# Designing a minibinder against a response regulator

The target is a response regulator with a CheY-like receiver domain and a winged-helix DNA-binding domain; the sequence shown may cover just one domain.

Target sequence: MSTPEAGDFPKPKPERILLVEDNDAVGQGLSRFLIAMGYEVHIVIDGASALEFLRTSPPPDFVLTDLRLPDLDGREVALTARQLVPPPRIALITGWDLERDLHDRASWGIDWIFTKPLNVDELLSKLREGSKGPVPPKVQPLSPSYEGGEGIP

Starting binder: MFDRLLDDDDDDGRDFIDFFEAVDQFFSLLNYMLRKPGDDGNDALRRFLDFVEEDLSETRVSPRERLYYRQRLRIIRFRFRRRRRIRRKR

Predicted starting complex, target first:
Amino acid sequence: MSTPEAGDFPKPKPERILLVEDNDAVGQGLSRFLIAMGYEVHIVIDGASALEFLRTSPPPDFVLTDLRLPDLDGREVALTARQLVPPPRIALITGWDLERDLHDRASWGIDWIFTKPLNVDELLSKLREGSKGPVPPKVQPLSPSYEGGEGIP
Amino acid sequence: MFDRLLDDDDDDGRDFIDFFEAVDQFFSLLNYMLRKPGDDGNDALRRFLDFVEEDLSETRVSPRERLYYRQRLRIIRFRFRRRRRIRRKR
Repeated sequence: MSTPEAGDFPKPKPERILLVEDNDAVGQGLSRFLIAMGYEVHIVIDGASALEFLRTSPPPDFVLTDLRLPDLDGREVALTARQLVPPPRIALITGWDLERDLHDRASWGIDWIFTKPLNVDELLSKLREGSKGPVPPKVQPLSPSYEGGEGIP
Repeated sequence: MFDRLLDDDDDDGRDFIDFFEAVDQFFSLLNYMLRKPGDDGNDALRRFLDFVEEDLSETRVSPRERLYYRQRLRIIRFRFRRRRRIRRKR
């Protein structure tokens, strides 16, 4: 694994975020911010576009979706994303007055709930927490090189 | 429930809420970037501020909405200058 120079290793690919946000100004600002933080971001403005992305593209690492979308409930995006292999971490973004309906997030496949406006410290903290990769740290790998999780396509 | 909000009898009311939502979110992002250390943080913040101001200048908004944006941007730029002064001293 200790390969030296000459571009022997490609740089680690940035983690990929699907951002589902119908407010274009918010979405563009969040996207530029997340890209600056080192993520790859794909933005869509409605549920149908989100479902199409999930069907036709490699699974993202994270899905950040509004609960209220112009065409469907963002929880439908979450349920579809949960079925991917590997499934992304899924965050739902909502107004405070709707959080009462989110107590059953496990049945919707939702890992986190954020209220608007997104608290940036909380968002980045959760993204870093979710980027620990597969949950092998609970099972101590005996040989890091042979965990089979080299992540090489 | 949300379908009824999408079909408001006052279409500009929805746009008005979306506008203030965007400003609030930008303010949250900019506050985070103000805490980012180093010259790289200052460069990133400057580019983001320029993006926000350019986006506002190209967006078809009412004069009231434009004034609101500019007032928020003025607050952010003031905080950016204040942060640079504090860092220079300490």

All structures and binding effects described here are computed predictions, and none is a laboratory measurement.

## Design 1: E21F

What happens when E21F puts an aromatic ring in place of an acid on the binder's first helix?

Prediction: The design ranks worse than the start, which remains the running best. The binder's E21 hydrogen-bonds to target N23 and lies against target K116, forming a salt bridge with it, though it also sits near the like charge of the target's own E21. With phenylalanine, the complex cannot be modelled with confidence. A bulky ring that cannot make those polar bonds probably suits this patch poorly.

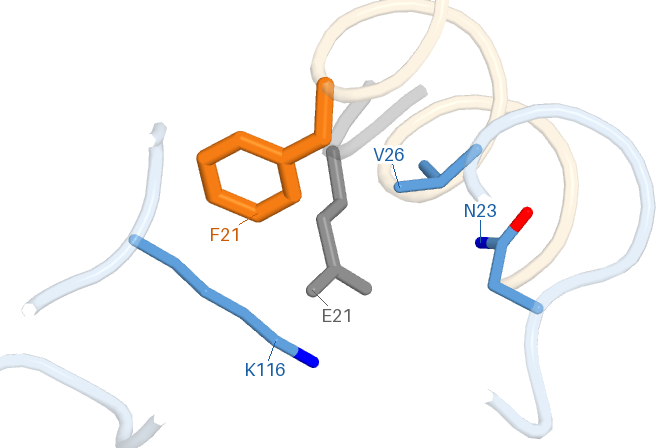
Close-up of E21F with target N23, V26 and K116, showing the old side chain in gray, the new one in orange and target residues in blue. Throughout, dashed lines are the polar contacts of just the one model drawn; the description keeps to bonds found in a majority of the models.

## Design 2: L6V/D18N/A22I

How does the binder fare with L6V/D18N/A22I, one edit in a loop and two on the first helix?

Prediction: Predicted affinity rises, and this becomes the running best. Binder A22 only grazes target N23, A25 and V26, whereas isoleucine rests against the hydrophobic V26. Binder D18 touches target N23 and shares a backbone hydrogen bond with it, but asparagine keeps no stable contact. Position 6 has none before or after.

The pose also shifts. Binder Y32 reaches target M37, binder D24 leaves target P117, and binder E21 loses both its salt bridge to target K116 and its like-charge neighbour. Since the edits arrive together, none can take the credit alone.

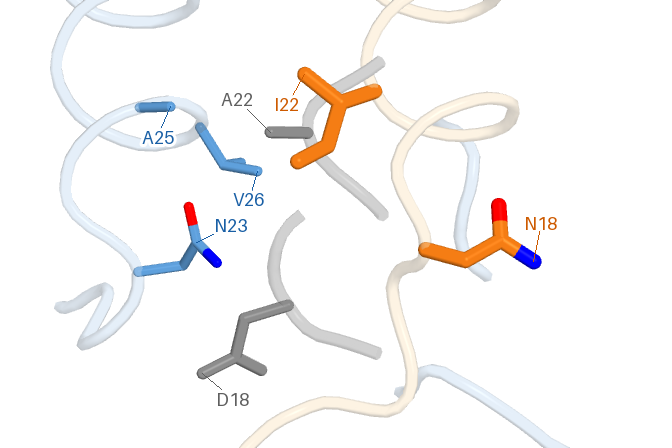
Close-up of A22I and D18N with target N23, A25 and V26.

## Design 3: A44Y

What does A44Y, a much larger side chain on the binder's second helix, do?

Prediction: The design ranks far worse, and the edit is dropped. Binder A44 sits against target A36, a meeting of two very small side chains. The tyrosine variant yields no reliable pose, so its contacts are unknown, but there may be too little room for a ring.

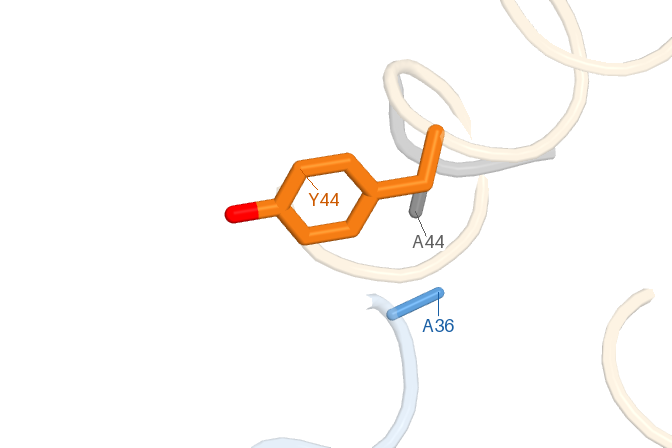
Close-up of A44Y with target A36, the variant laid onto the earlier design's pose.

## Design 4: L29I

Does it matter when L29I swaps leucine for its isomer on the first helix?

Prediction: This design is predicted to bind better and takes over as the running best. Binder L29 contacts the target's hydrophobic L30, F33 and V120. Isoleucine keeps L30 and F33 but gives up V120. As the pose shifts, binder I22 meets target A25, binder D24 regains target P117, and binder Q25 meets target L30. Isoleucine is about as hydrophobic as leucine but branches closer to the backbone, so its shape may let the whole helix settle more snugly.

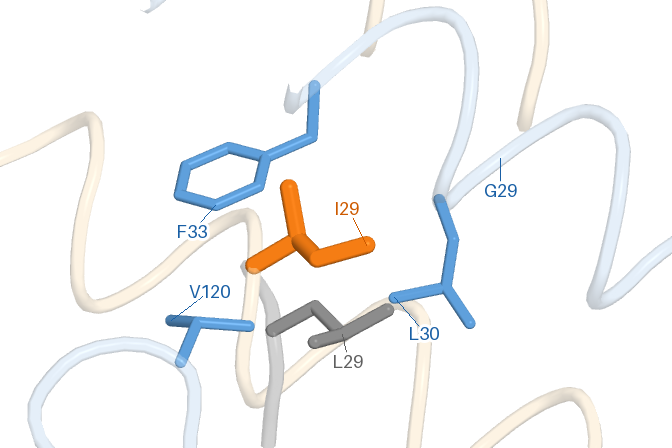
Close-up of L29I with target G29, L30, F33 and V120.

## Design 5: N18V

What follows when N18V turns a polar residue on the first helix into a hydrophobic one?

Prediction: Predicted affinity is higher, so V18 joins the running best. Asparagine and valine at this binder position both just brush target N23, and the contacts do not explain the gain.

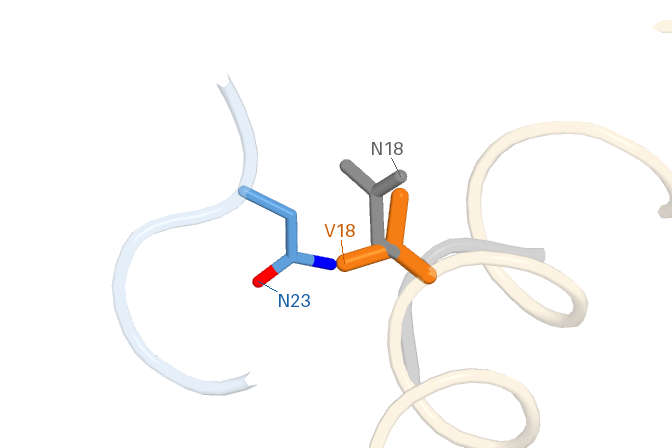
Close-up of N18V with target N23.

## Design 6: A44Y

How does A44Y fare now that the binder carries L29I and N18V?

Prediction: It is far inferior by the score, and alanine stays. In the running best, binder A44 has no consistent contact with the target. Tyrosine reaches target F33 and A36, while binder F51, further along the second helix, loses target G29. The ring may wedge that helix out of its preferred position. Added contacts at one residue need not improve the interface as a whole.

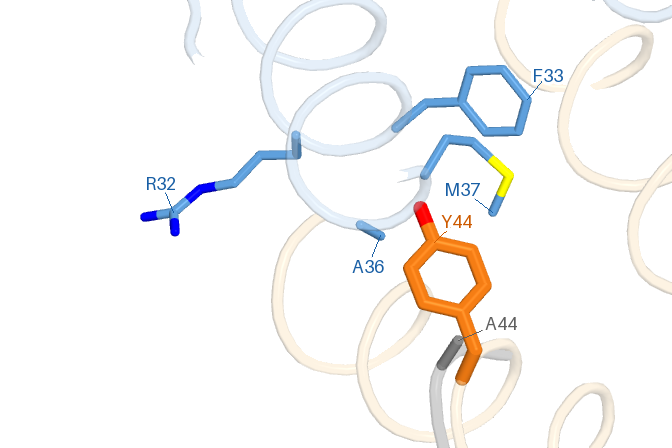
Close-up of A44Y with target R32, F33, A36 and M37.

## Design 7: D55E

What is the effect of D55E, which lengthens an acidic side chain on the second helix?

Prediction: The design ranks better and is the new running best. Binder D55 hardly reaches target A25, while glutamate lies against it. The charge is unchanged, so the gain plausibly comes from the extra methylene group, which offers more reach and a little nonpolar surface.

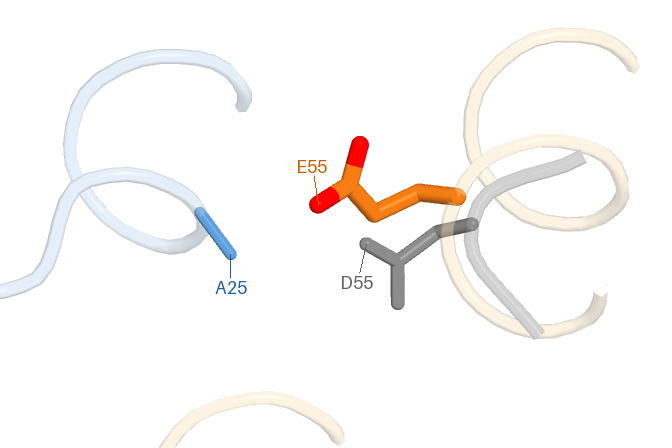
Close-up of D55E with target A25.

## Design 8: I22A

What happens when I22A restores the starting alanine on the first helix?

Prediction: Predicted affinity is about the same, and the running best keeps isoleucine. Binder I22 fits against target N23, A25 and V26, which alanine only skims. Meanwhile, target N23 gains a backbone hydrogen bond with binder V18 and a hydrogen bond with binder E21. These may offset the lost packing. At this stage, position 22 does not seem to need a large side chain.

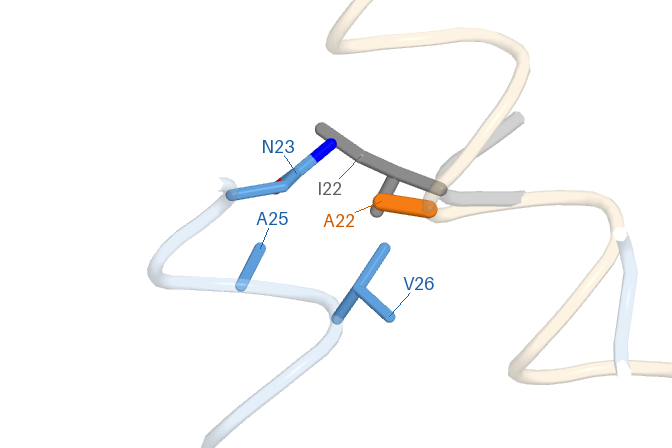
Close-up of I22A with target N23, A25 and V26.

## Design 9: R47D

Does reversing a charge on the second helix with R47D change the ranking?

Prediction: The ranking holds roughly level, and the edit is not kept. Neither arginine nor aspartate at binder position 47 engages the target consistently, which likely explains why the sign of the charge matters so little.

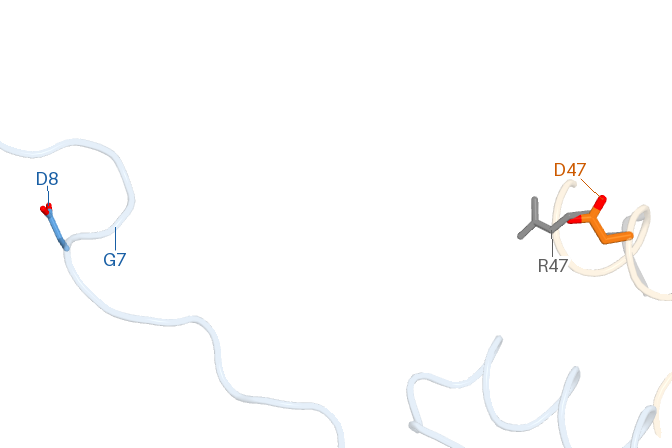
Close-up of R47D with target G7 and D8.

## Design 10: Y32I

How does the binder respond to Y32I, which trades an aromatic side chain for an aliphatic one on the first helix?

Prediction: Predicted affinity falls sharply, so tyrosine stays. Binder Y32 spans target F33, V120, D121 and L124. The shorter isoleucine keeps the others but misses L124. Elsewhere, binder Q25 loses target L30 and P117, and binder I22 loses target N23. New contacts from binder I29 to target V120 and from binder K36 to target M37 do not make up the difference. The long, flat tyrosine probably both covers this largely hydrophobic patch and helps seat the rest of the helix.

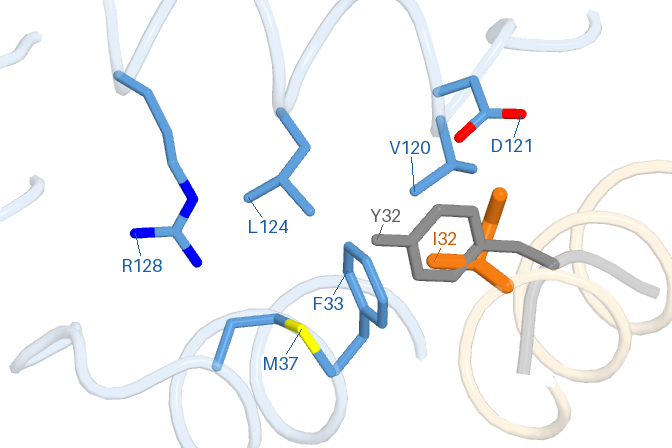
Close-up of Y32I with target F33, M37, V120, D121, L124 and R128.

## Design 11: I22T

What does I22T, which brings a hydroxyl group to the first helix, do?

Prediction: The design ranks about level with the running best, which stays as it is. Binder I22 lies against target N23, A25 and V26. Threonine loses A25, still touches V26 and hydrogen-bonds to N23. This site has both a polar amide and hydrophobic side chains, which may be why alanine, threonine and isoleucine serve about equally.

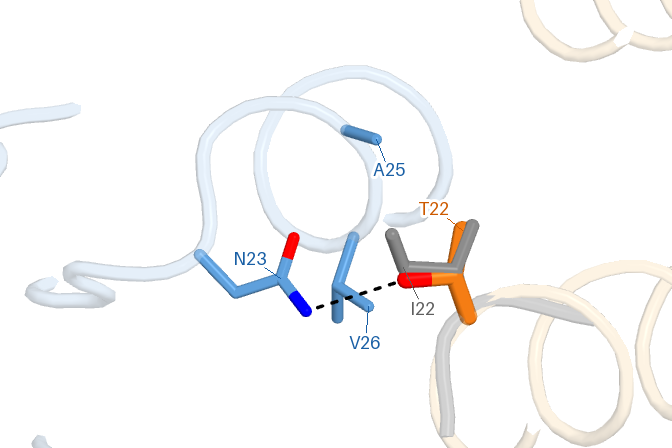
Close-up of I22T with target N23, A25 and V26.

## Design 12: Y32F/A44Y/E53Q

What comes of Y32F/A44Y/E53Q, with one edit on the first helix and two on the second?

Prediction: The combination is predicted to bind far worse, and none of it is carried forward. Beforehand, binder Y32 covers target F33, V120, D121 and L124, binder A44 grazes target A36, and binder E53 has no lasting contact. The variant has no trustworthy pose to compare. A44Y is the likeliest cause, given its large losses alone in designs 3 and 6. Whether position 32 needs its hydroxyl group therefore remains open.

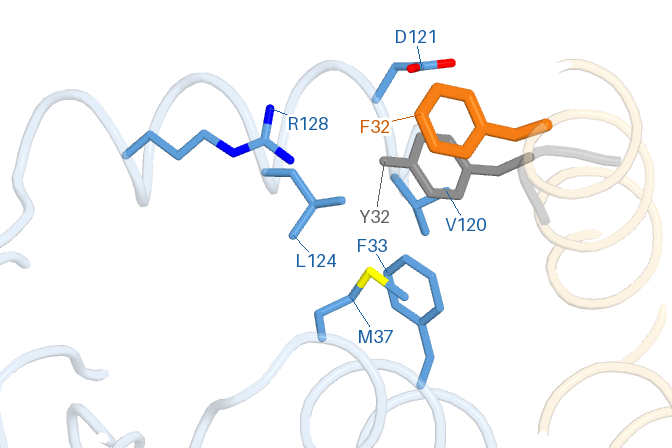
Close-up of Y32F with target F33, M37, V120, D121, L124 and R128, the variant laid onto the earlier design's pose.

## Design 13: R4M

What happens when R4M removes a positive charge from the loop at the binder's N-terminus?

Prediction: Predicted affinity is essentially unchanged, and arginine is retained. Neither side chain makes regular contact with the target. A hydrogen bond appears between binder E21 and target N23, but it brings no clear benefit.

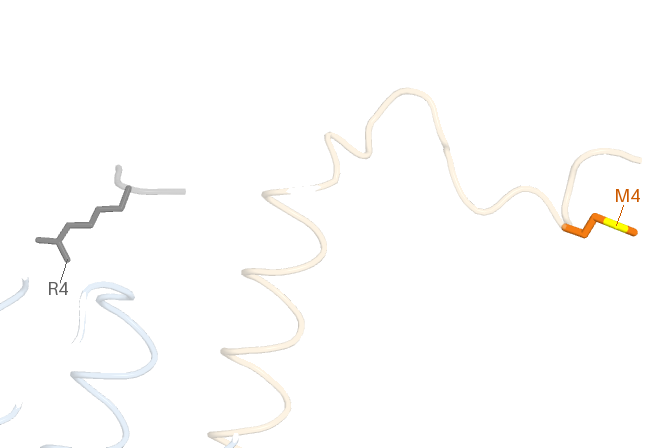
Close-up of R4M, the old binder laid onto the new pose, with no target residue close enough to be drawn.

## Design 14: R4Y

How does an aromatic ring fare at the same loop position, with R4Y?

Prediction: The design ranks about the same, leaving the running best in place. Like arginine, tyrosine finds no stable partner on the target. Charged, aliphatic and aromatic residues all give similar results here, as expected for a position outside the interface.

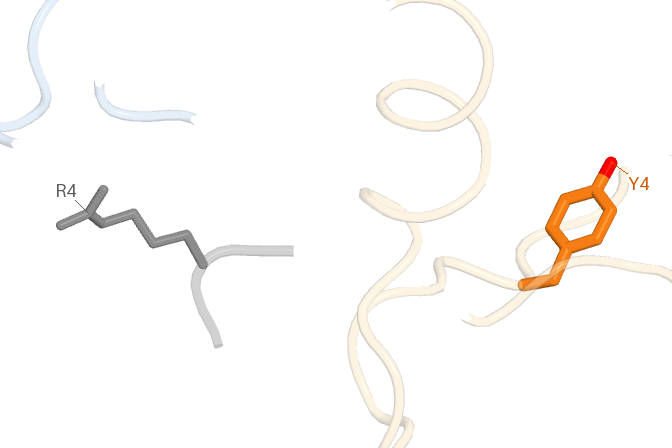
Close-up of R4Y, the old binder laid onto the new pose, with no target residue close enough to be drawn.

## Design 15: R35M

What is the effect of R35M, which replaces a charged residue on the first helix with a neutral one?

Prediction: Predicted affinity hardly moves, and the edit is not adopted. Binder R35 forms a salt bridge with target D121, whereas methionine makes no persistent contact. Binder E55 also slips off target A25. The salt bridge seems to add little, perhaps because pairing charges at a protein's surface does little more than replace their interactions with water.

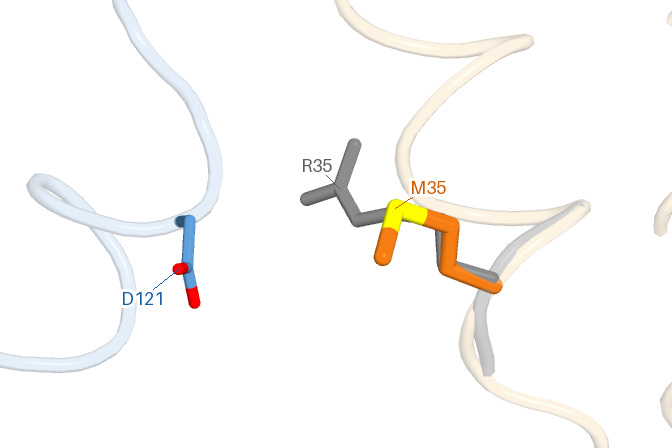
Close-up of R35M with target D121.

## Design 16: M33D

What follows when M33D places a short acid on the first helix?

Prediction: The design ranks far worse, and methionine stays. Binder M33 rests against the ring of target F33. Aspartate holds no contact with the target, and the binder adopts a different pose. A flexible, nonpolar methionine suits an aromatic surface, while a carboxylate is costly to bury there, which probably disfavors the earlier arrangement.

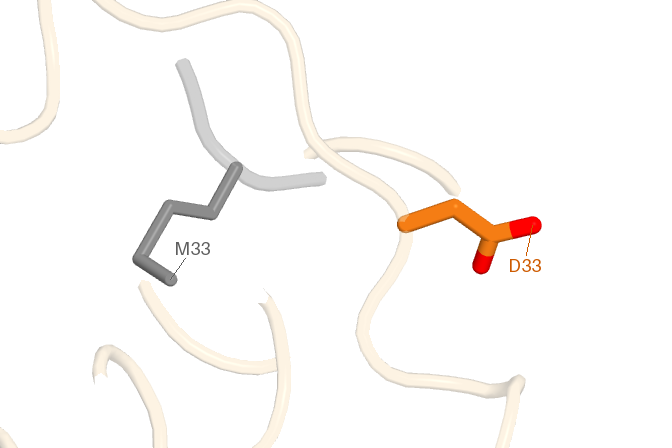
Close-up of M33D, the old binder laid onto the new pose, with no target residue close enough to be drawn.

## The overall best

Design 7 is the overall best. It carries L6V/D18V/A22I/L29I/D55E relative to the start, ranks far better, and has a confidently predicted interface.

Final binder: MFDRLVDDDDDDGRDFIVFFEIVDQFFSILNYMLRKPGDDGNDALRRFLDFVEEELSETRVSPRERLYYRQRLRIIRFRFRRRRRIRRKR

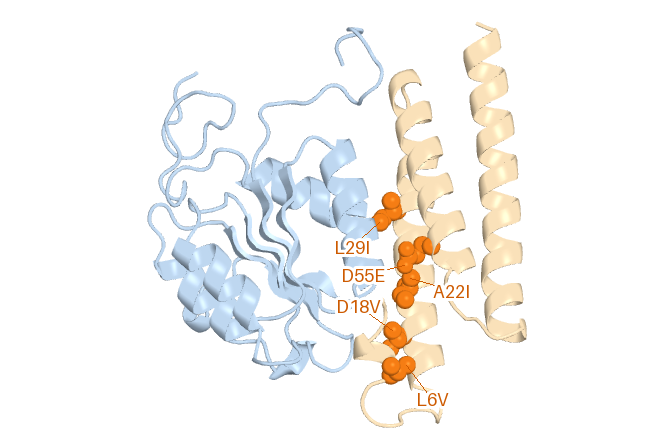
The whole final complex, with the target in pale blue, the binder in pale orange and the side chains that differ from the start as orange spheres.

## What this target wants from a binder

The predictions favor a helix laid across the target's hydrophobic V26, L30, F33, V120 and L124. On the binder, they favor isoleucine over leucine at 29, the long aromatic tyrosine over isoleucine at 32, and nonpolar methionine over aspartate at 33. Binder Q25 and S28 hydrogen-bond to the backbone of target L118, and binder F26, F48 and F51 together cover the target's helix around G29, although no edit tests these residues.

Toward the edges of the interface, the predictions favor a small residue at binder position 44, glutamate over aspartate at 55, and valine over asparagine at 18. Position 22 accepts alanine, threonine or isoleucine. The edits tried at 4, 35 and 47 make little difference, even when a salt bridge is lost.

The changes to avoid, by these predictions, are tyrosine at binder position 44, isoleucine at 32, an acid at 33 where the binder meets target F33, and phenylalanine at 21 beside the target's polar N23 and K116.